Reading the interface between a minibinder and MsrA

The starting design was a helical minibinder of 74 residues, and modelling could not place it on its target with confidence. That target was bacterial peptide methionine sulfoxide reductase MsrA, an enzyme that repairs oxidized methionine. All structures and binding effects described here were computed, and none was measured.

Target sequence: MSEIAVFGAGCFWGVEERFRTLSGVNSTEVGYCGGNLPNPSYKEVCTGTTDHAEVVKIDFNPRDITYRELLDIFFRSHNPTTLNRQGPDVGTQYRSVVFYSTEEQKVIAEEVLKEQQESGRFDLPIVTQIVELNNYFAAEEYHQKYLYKKGVTSCGL

Starting design: MTPKQRALRTVRDKGEDPFAYGDYDAYDRLMYNARNYLRAEGFPDLAQEVFDRGENNPFESYDEFDRYLRRLAR

Computed backbone of the complex, before any changes:
Amino acid sequence: MSEIAVFGAGCFWGVEERFRTLSGVNSTEVGYCGGNLPNPSYKEVCTGTTDHAEVVKIDFNPRDITYRELLDIFFRSHNPTTLNRQGPDVGTQYRSVVFYSTEEQKVIAEEVLKEQQESGRFDLPIVTQIVELNNYFAAEEYHQKYLYKKGVTSCGL
Amino acid sequence: MTPKQRALRTVRDKGEDPFAYGDYDAYDRLMYNARNYLRAEGFPDLAQEVFDRGENNPFESYDEFDRYLRRLAR
């Protein structure tokens, strides 16, 4: 059983590692989404001119972890109040965004956003975009599980 | 610490070292992120200078990049 969630929360290397190890997540893939350039390269996206977000596509079993639980982790794991940036990473590629696949996902995302906004946890308004999934392109194999691969290589040195 | 010095320190401290893995794409990420951050902090000429240096004569280690930014901060 599987369902797909697609989130942008800054550099997709760290975002993937955060979700990759969760119980109930079957697999992750990093990619580019929501921009105007088809089949973009990482370098093209790095320019900040394609309007693609760096995203993680999460294949999960909704019986083991729910879409709502993934959204809770999403909002706790980055700053959702900074327009088109994540800390020192500036550009539309680093925007906080939820790309929903279904009307149910849209409704849940809007509910969780409202709950997070009302929680008092954030000093500034949440600027996360909730947008219909469009123009998703998988990133180069090199980028997949980047921190996991880098950590293994760093430890082996 | 001046605003310029603080911005350059943030680039140094928050950059992810691309050289531990020999990663060409991680190098590009470092350079564009440094440029974009310095522009956002109000230093567009500095941002372009750092970017051009890194593209025209690529740094060979993070220590080299760090030393370069420290010199710019003086």
């Amino acid at each position: 059983m599987s369902e797909i969630a697609v989130f942008g929360a800054g550099c997709f290397w760290g975002v993937e590692e955060r979700f990759r190890t969760l119980s109930g997540v079957n697999s992750t893939e990093v990619g580019y989404c929501g921009g105007n350039l088809p089949n973009p390269s990482y370098k093209e996206v790095c320019t900040g001119t394609t309007d693609h977000a760096e995203v993680v596509k999460i294949d999960f079993n909704p019986r083991d972890i729910t879409y709502r639980e993934l959204l809770d982790i999403f909002f706790r794991s980055h700053n959702p109040t900074t327009l088109n940036r994540q800390g020192p990473d500036v550009g539309t590629q680093y925007r906080s965004v939820v790309f929903y696949s279904t009307e149910e996902q849209k409704v849940i995302a809007e509910e969780v956003l409202k709950e997070q906004q009302e929680s008092g946890r954030f000093d500034l308004p949440i600027v996360t975009q909730i947008v219909e999934l469009n123009n998703y392109f998988a990133a180069e194999e090199y980028h997949q599980k980047y921190l996991y691969k880098k950590g293994v290589t760093s430890c082996g040195l | 610490m001046t605003p310029k010095q603080r911005a350059l320190r943030t680039v140094r401290d928050k950059g992810e070292d691309p050289f531990a893995y020999g990663d060409y794409d991680a190098y590009d990420r470092l350079m564009y992120n440094a440029r974009n951050y310095l522009r956002a902090e109000g230093f567009p000429d500095l941002a372009q200078e750092v970017f051009d240096r890194g593209e025209n004569n690529p740094f060979e280690s993070y220590d080299e990049f760090d030393r370069y930014l420290r010199r710019l901060a003086r």

Each mutant was made from, and compared with, the running best, initially the starting design. Mutations always refer to the binder.

The first mutant, Thr10Ile/Tyr21Leu, changed two residues in helix 1, neither with assignable contacts. Scoring it suggested poorer binding to the target. The mutant also lacked a reliable pose, so contacts could not explain the loss.

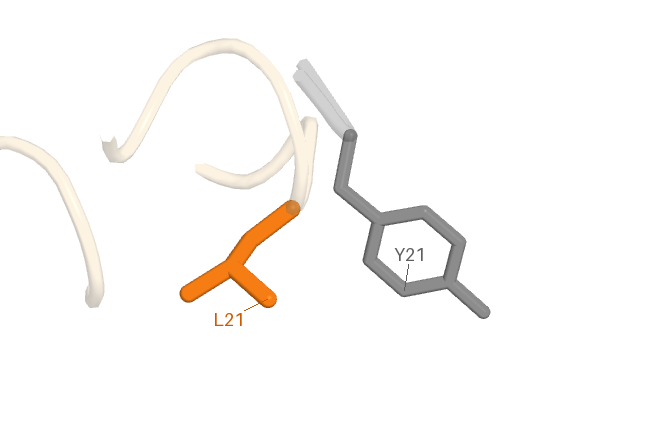
Tyr21Leu, with the old binder laid onto the new pose, the old side chain gray and the new one orange; target residues, blue in close-ups, are too distant to appear. The close-ups each come from a single predicted structure, whose polar contacts are dashed; a bond that most other predictions lack is treated as absent in the text.

Arg29Glu reversed a charge in helix 2, where the arginine had no known partner. Applied to this binder, it yielded a predicted looser binder. The placement stayed uncertain, leaving no structural explanation.

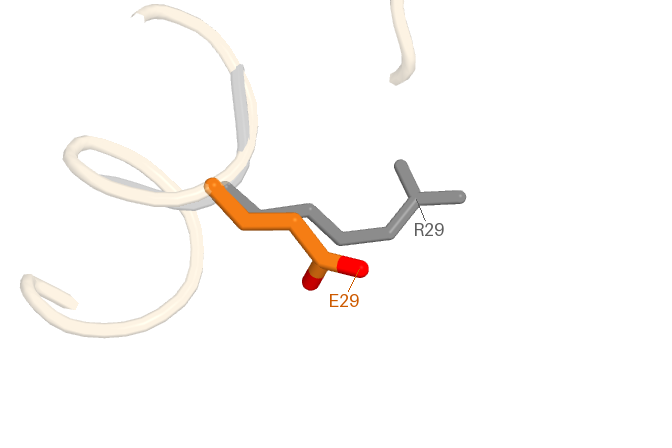
Arg29Glu, with the old binder laid onto the new pose and no target residue near enough to draw.

Asp23Tyr/Arg29Ile removed two charges, one in the loop between helices 1 and 2 and one in helix 2, both without defined contacts. Swapped into the running best, the pair impaired predicted binding. No dependable pose emerged, and neither mutation could be blamed alone.

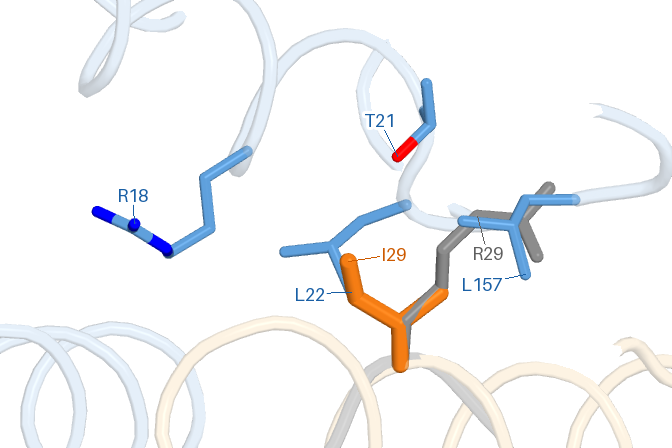
Arg29Ile, with the old binder laid onto the new pose, near target Arg18, Thr21, Leu22 and Leu157.

Arg29Tyr/Asn33Phe put aromatic rings one turn apart on helix 2, replacing residues whose partners were unknown. Scoring suggested essentially unchanged binding, and the pair was not kept. This mutant did have a pose: Tyr29 lay against target Trp13 and Tyr42 and hydrogen-bonded to Asp89, while Phe33 met target Pro88. A definite placement did not by itself bring a gain.

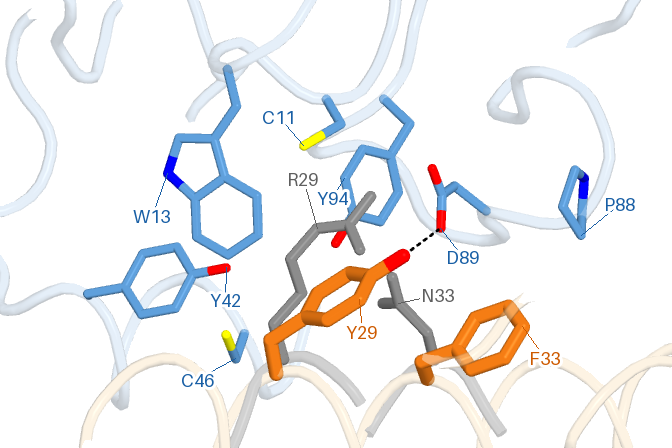
Arg29Tyr/Asn33Phe among target residues including Trp13, Tyr42, Pro88 and Asp89.

Asp23Lys reversed the charge of the loop aspartate, whose contacts were undefined. It yielded a binder predicted to be about equivalent to the running best and was set aside. With neither design reliably docked, this said little about the loop's preferences.

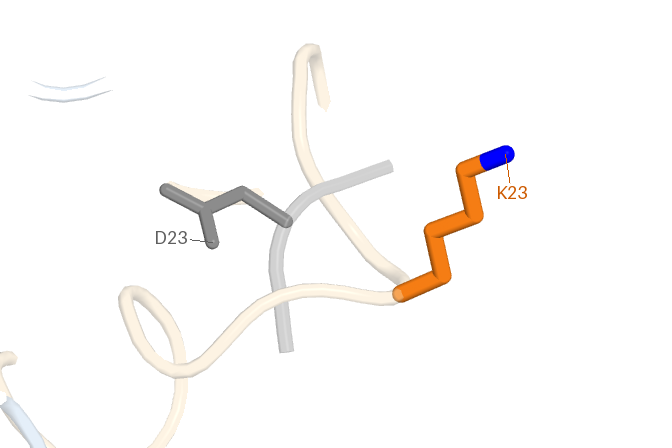
Asp23Lys, with the old binder laid onto the new pose and no target residue within drawing range.

Asp25Asn/Glu41Tyr replaced two acids on helix 2, neither with an established partner. The change weakened computed binding. The complex remained too uncertain to suggest why.

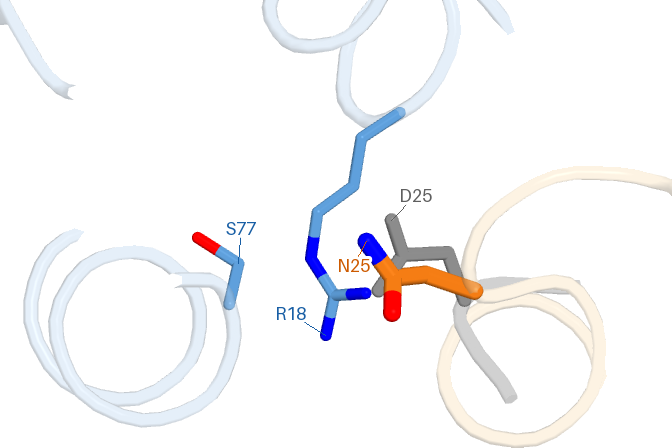
Asp25Asn, with the old binder laid onto the new pose, near target Arg18 and Ser77.

Ala40Asp put a charge in place of a small helix 2 side chain with no assignable contacts. Scoring pointed to poorer binding. Again there was no trustworthy pose to interpret.

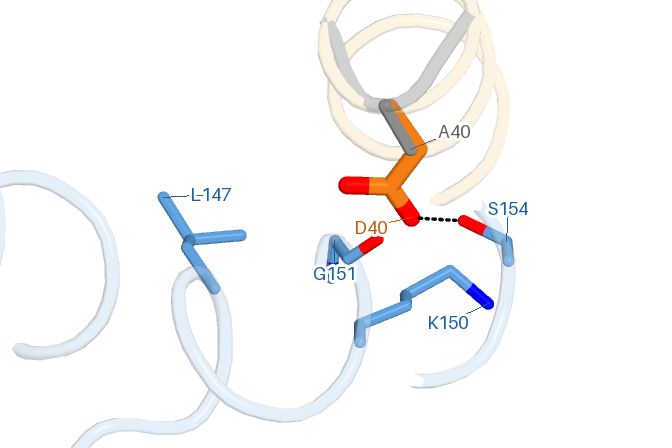
Ala40Asp, with the old binder laid onto the new pose, near target Leu147, Lys150, Gly151 and Ser154.

Tyr37Phe removed the hydroxyl from a helix 2 tyrosine whose target neighbours were unknown. The resulting binder was predicted to match the running best and was not carried forward. Phe37 rested on target Pro88, a reasonable nonpolar pairing that brought no evident advantage.

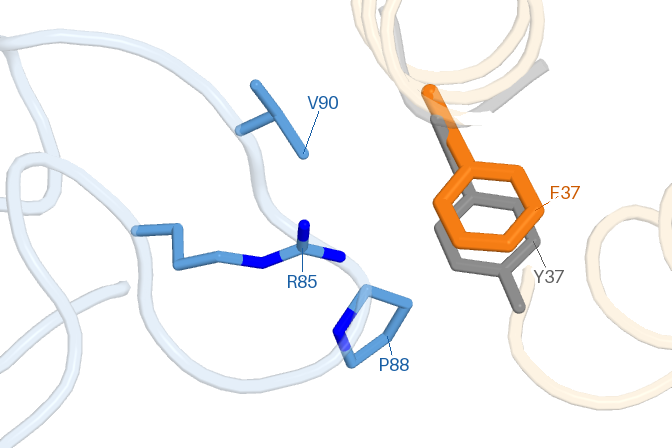
Tyr37Phe beside target Arg85, Pro88 and Val90.

Tyr21Leu, now alone, replaced the helix 1 tyrosine, which had no defined contacts. Swapped into the running best, it boosted predicted binding and was kept. Leu21 packed against target Tyr146 and Lys150, and its backbone hydrogen-bonded to that lysine. The smaller, nonpolar side chain may have fitted better against the aromatic ring and the lysine's hydrocarbon stem. This also implicated Thr10Ile in the first mutant's loss.

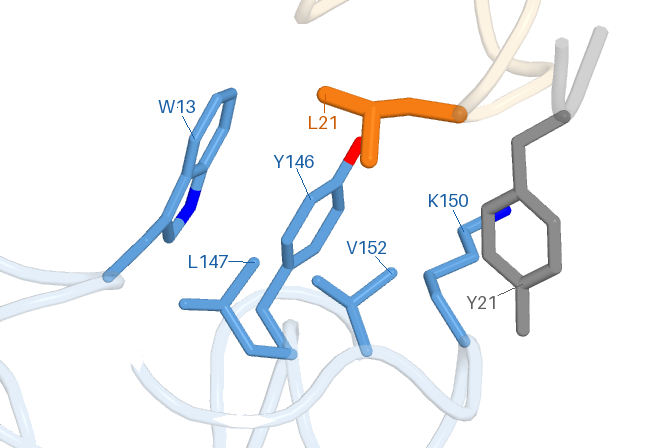
Tyr21Leu, with the old binder laid onto the new pose, near target Trp13, Tyr146, Leu147, Lys150 and Val152.

Pro18Met/Asp25Pro removed a proline from helix 1 and placed one near the start of helix 2. Pro18 had no persistent target contact, while Asp25 touched target Tyr42, Tyr142 and His143, hydrogen-bonding to the last two. Scoring suggested much better binding, and this became the running best. Met18 only grazed target Trp13, whereas Pro25 packed against Trp13 and Tyr142 and made a backbone hydrogen bond to target Tyr42.

Other contacts shifted too. Binder Leu21 reached target Trp13, binder Lys14 left target Pro88 for a salt bridge with Asp89, and binder Arg29 moved its salt bridge from target Asp89 to Glu54. Binder Asp28 lost its packing against target Lys43. Proline often suits a helix's first turn and disrupts later turns, so either mutation may have helped shape the binding face, but their effects were not separated.

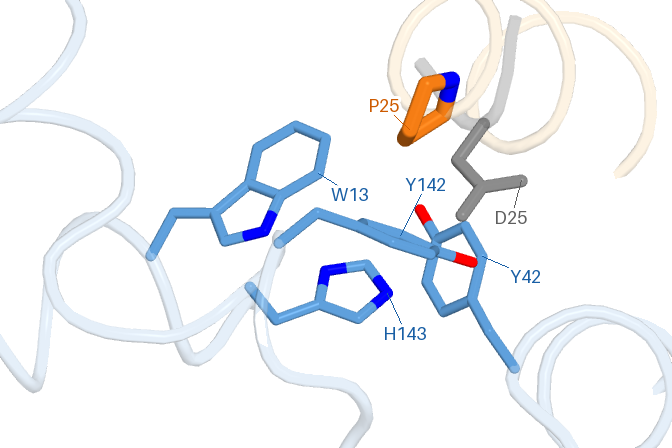
Asp25Pro among target Trp13, Tyr42, Tyr142 and His143.

Asp23Tyr replaced the loop aspartate, which now lay against target Tyr146, hydrogen-bonded to it and formed a salt bridge with Lys150. It yielded a far looser binder in the prediction. Tyr23 merely brushed those two residues, and binder Pro25 lost its backbone hydrogen bond while gaining packing against target Tyr42 and His143. In this pose, a bulky neutral ring apparently could not replace the short acid's polar links.

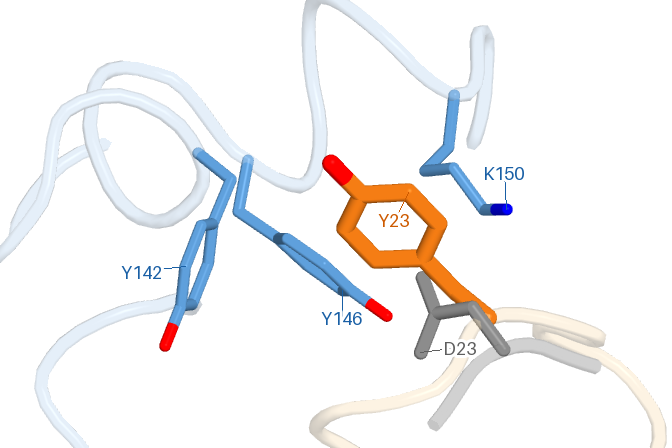
Asp23Tyr beside target Tyr142, Tyr146 and Lys150.

Arg29Trp replaced a helix 2 arginine that packed against target Cys11, Trp13 and Tyr42, hydrogen-bonded to Tyr42 and Tyr94, and paired with Glu54. The change impaired modelled binding. Trp29 kept the bond to target Tyr94 and leaned on Asp89, but gave up the other contacts. Binder Pro25, Ala26 and Asn33 also lost interactions, although binder Lys14 and Met18 gained some. The rigid double ring probably fitted poorly where the flexible arginine had reached.

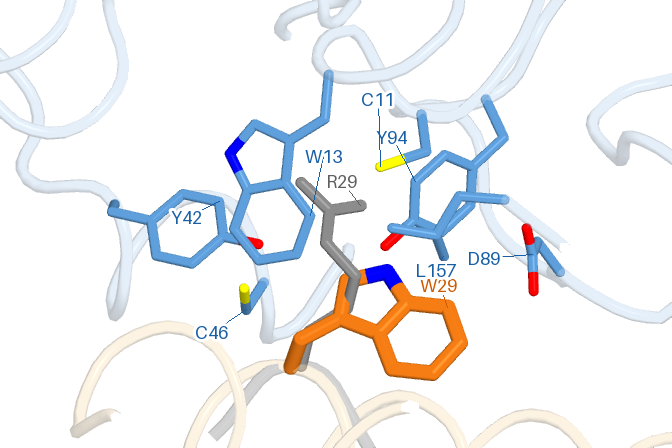
Arg29Trp among target residues including Cys11, Trp13, Tyr42, Asp89 and Tyr94.

Glu41Lys reversed the charge of a helix 2 residue that only skimmed target Arg85. Scoring suggested far poorer binding, and the binder could no longer be placed reliably. Repulsion from that arginine may have contributed, though so slight a contact hardly explained the size of the loss.

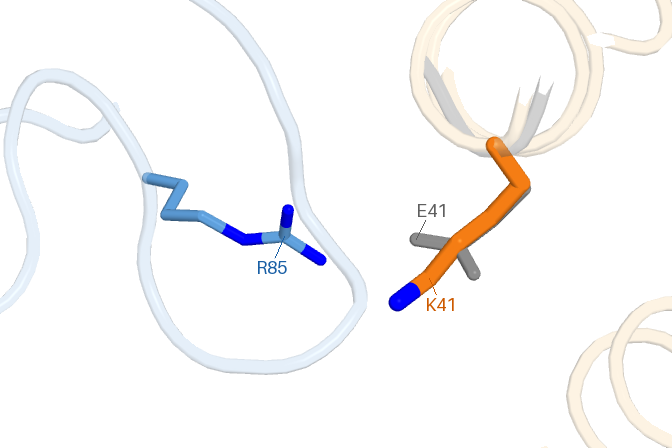
Glu41Lys, with the mutant laid onto the earlier design's pose, near target Arg85.

Arg29Tyr, this time alone, replaced the arginine that engaged target Cys11, Trp13, Tyr42, Glu54 and Tyr94. It yielded a binder predicted to be on a par with the running best and was not adopted. Tyr29 preserved the packing against target Cys11 and Trp13, and both touched and hydrogen-bonded to Asp89. Binder Asp28 and Asn36 gained contacts, while binder Leu21, Pro25 and Ala26 each lost one. The salt bridge thus seemed replaceable, and staying against target Cys11 and Trp13 may have distinguished tyrosine from tryptophan.

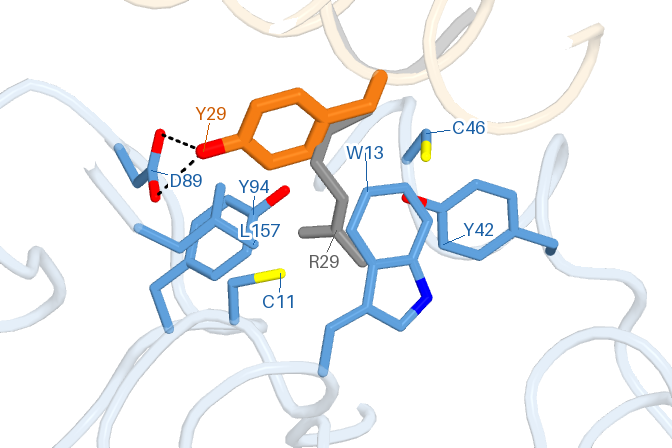
Arg29Tyr among target residues including Cys11, Trp13, Tyr42, Asp89 and Tyr94.

Asp28Thr/Tyr32Arg changed neighbouring turns of helix 2, where Asp28 lightly touched target Tyr42 and Lys43, and Tyr32 covered target Cys46 and Thr47. Swapped into the running best, the pair severely impaired predicted binding. Thr28 made no lasting contact, and Arg32 stayed on target Cys46 but sat near the positive Lys43. Binder Pro25 and Arg35 lost hydrogen bonds. Removing an acid and adding a base beside a lysine was plausibly unfavorable, although neither mutation was tried alone.

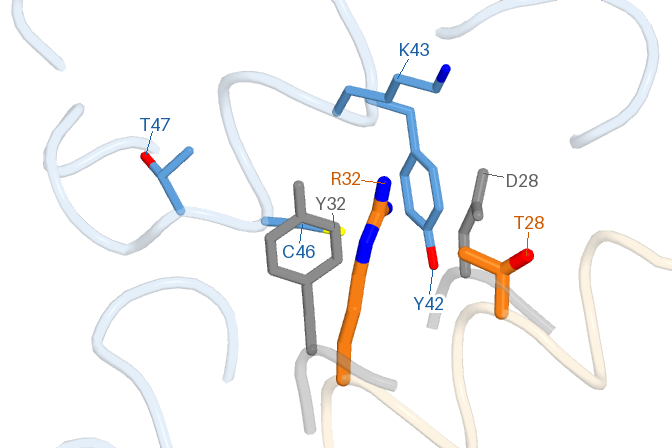
Asp28Thr/Tyr32Arg beside target Tyr42, Lys43, Cys46 and Thr47.

Leu21Val/Pro25Val changed two residues that shared target Trp13, with Leu21 also against target Tyr146 and Pro25 against target Tyr142. Scoring suggested much poorer binding. Val21 retained only target Tyr146, and although Val25 kept its packing and added target Tyr42, both positions lost their backbone hydrogen bonds. Binder Arg35 lost a hydrogen bond too, while binder Glu41 gained a salt bridge to target Arg85. Shorter reach at position 21, a less constrained backbone at 25, or both could have been responsible.

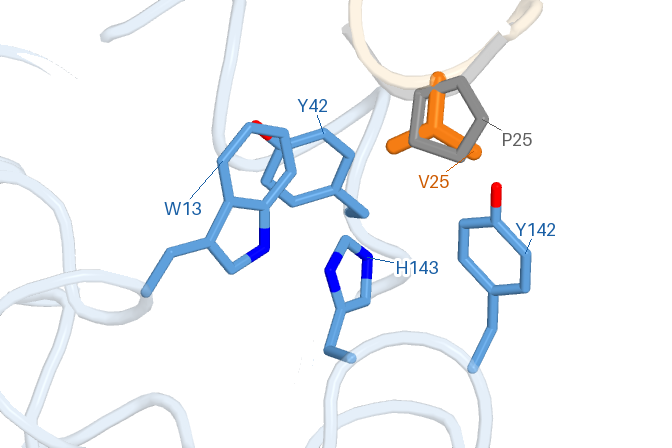
Pro25Val among target Trp13, Tyr42, Tyr142 and His143.

Asp17Ile/Tyr24Gln altered one residue in helix 1 and one in helix 2, neither in steady contact with the target. Applied to this binder, it yielded a predicted tighter binder, which became the running best. Ile17 settled against target Gly156, while Gln24 still made no lasting contact. A nonpolar side chain covering the glycine's backbone offered a plausible reason, but a contribution from Gln24 could not be excluded.

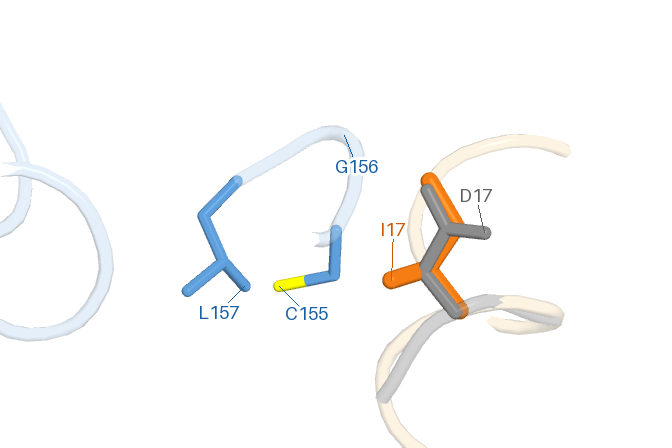
Asp17Ile beside target Cys155, Gly156 and Leu157.

Lys14Arg/Arg35Gln changed two basic residues. In helix 1, Lys14 formed a salt bridge with target Asp89, hydrogen-bonded to the Gly156 backbone and touched Leu157; in helix 2, Arg35 bonded to the backbone of target Thr47. The change did not appreciably alter predicted binding and was not kept. Arg14 preserved both polar links and packed against target Pro88 instead of Leu157, while Gln35 had no steady partner. The bond from position 35 was perhaps dispensable, unless the two mutations offset each other.

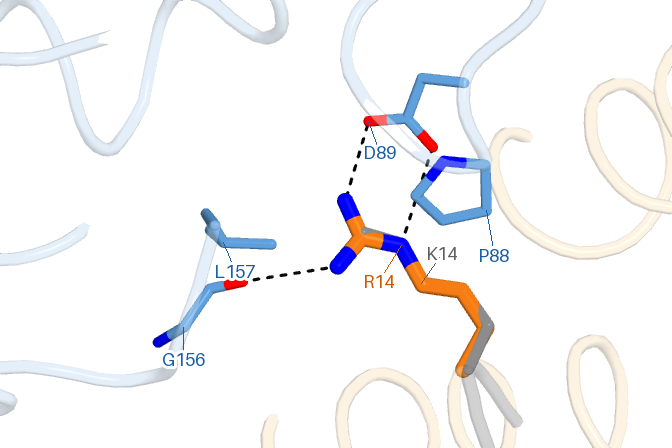
Lys14Arg beside target Pro88, Asp89, Gly156 and Leu157.

The overall best design carried Asp17Ile/Pro18Met/Tyr21Leu/Tyr24Gln/Asp25Pro. It was predicted to bind far better than the start, with a confidently modelled interface.

Final design: MTPKQRALRTVRDKGEIMFALGDQPAYDRLMYNARNYLRAEGFPDLAQEVFDRGENNPFESYDEFDRYLRRLAR

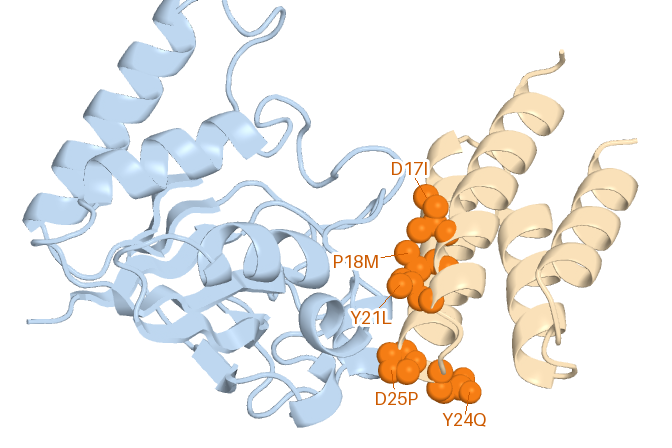
The whole final complex, with the target pale blue, the binder pale orange and side chains that differ from the start as orange spheres.

Taken together, the predictions favored a binder that surrounded target Trp13 and nearby tyrosines with well-fitted side chains: leucine at binder position 21, proline at 25 and alanine at 26. Position 29 took either arginine or tyrosine, each combining packing against target Cys11 and Trp13 with a polar link. Of the retained mutations, only Tyr21Leu was isolated; Pro25 was favored together with Met18, and Ile17 together with Gln24.

Around that centre, the predictions favored complementary charge: an acid at binder position 23 for target Lys150, a base at 14 for target Asp89, and probably acids at 28 and 41 near target Lys43 and Arg85. Binder Tyr32 covered target Cys46 and Thr47, binder Asn33 hydrogen-bonded to target Asp89 and Tyr94, and binder Thr10 and Tyr37 met target Pro88. In this pose, the predictions argued against tyrosine at 23, tryptophan at 29, paired valines at 21 and 25, and added positive charge facing target Lys43 or Arg85.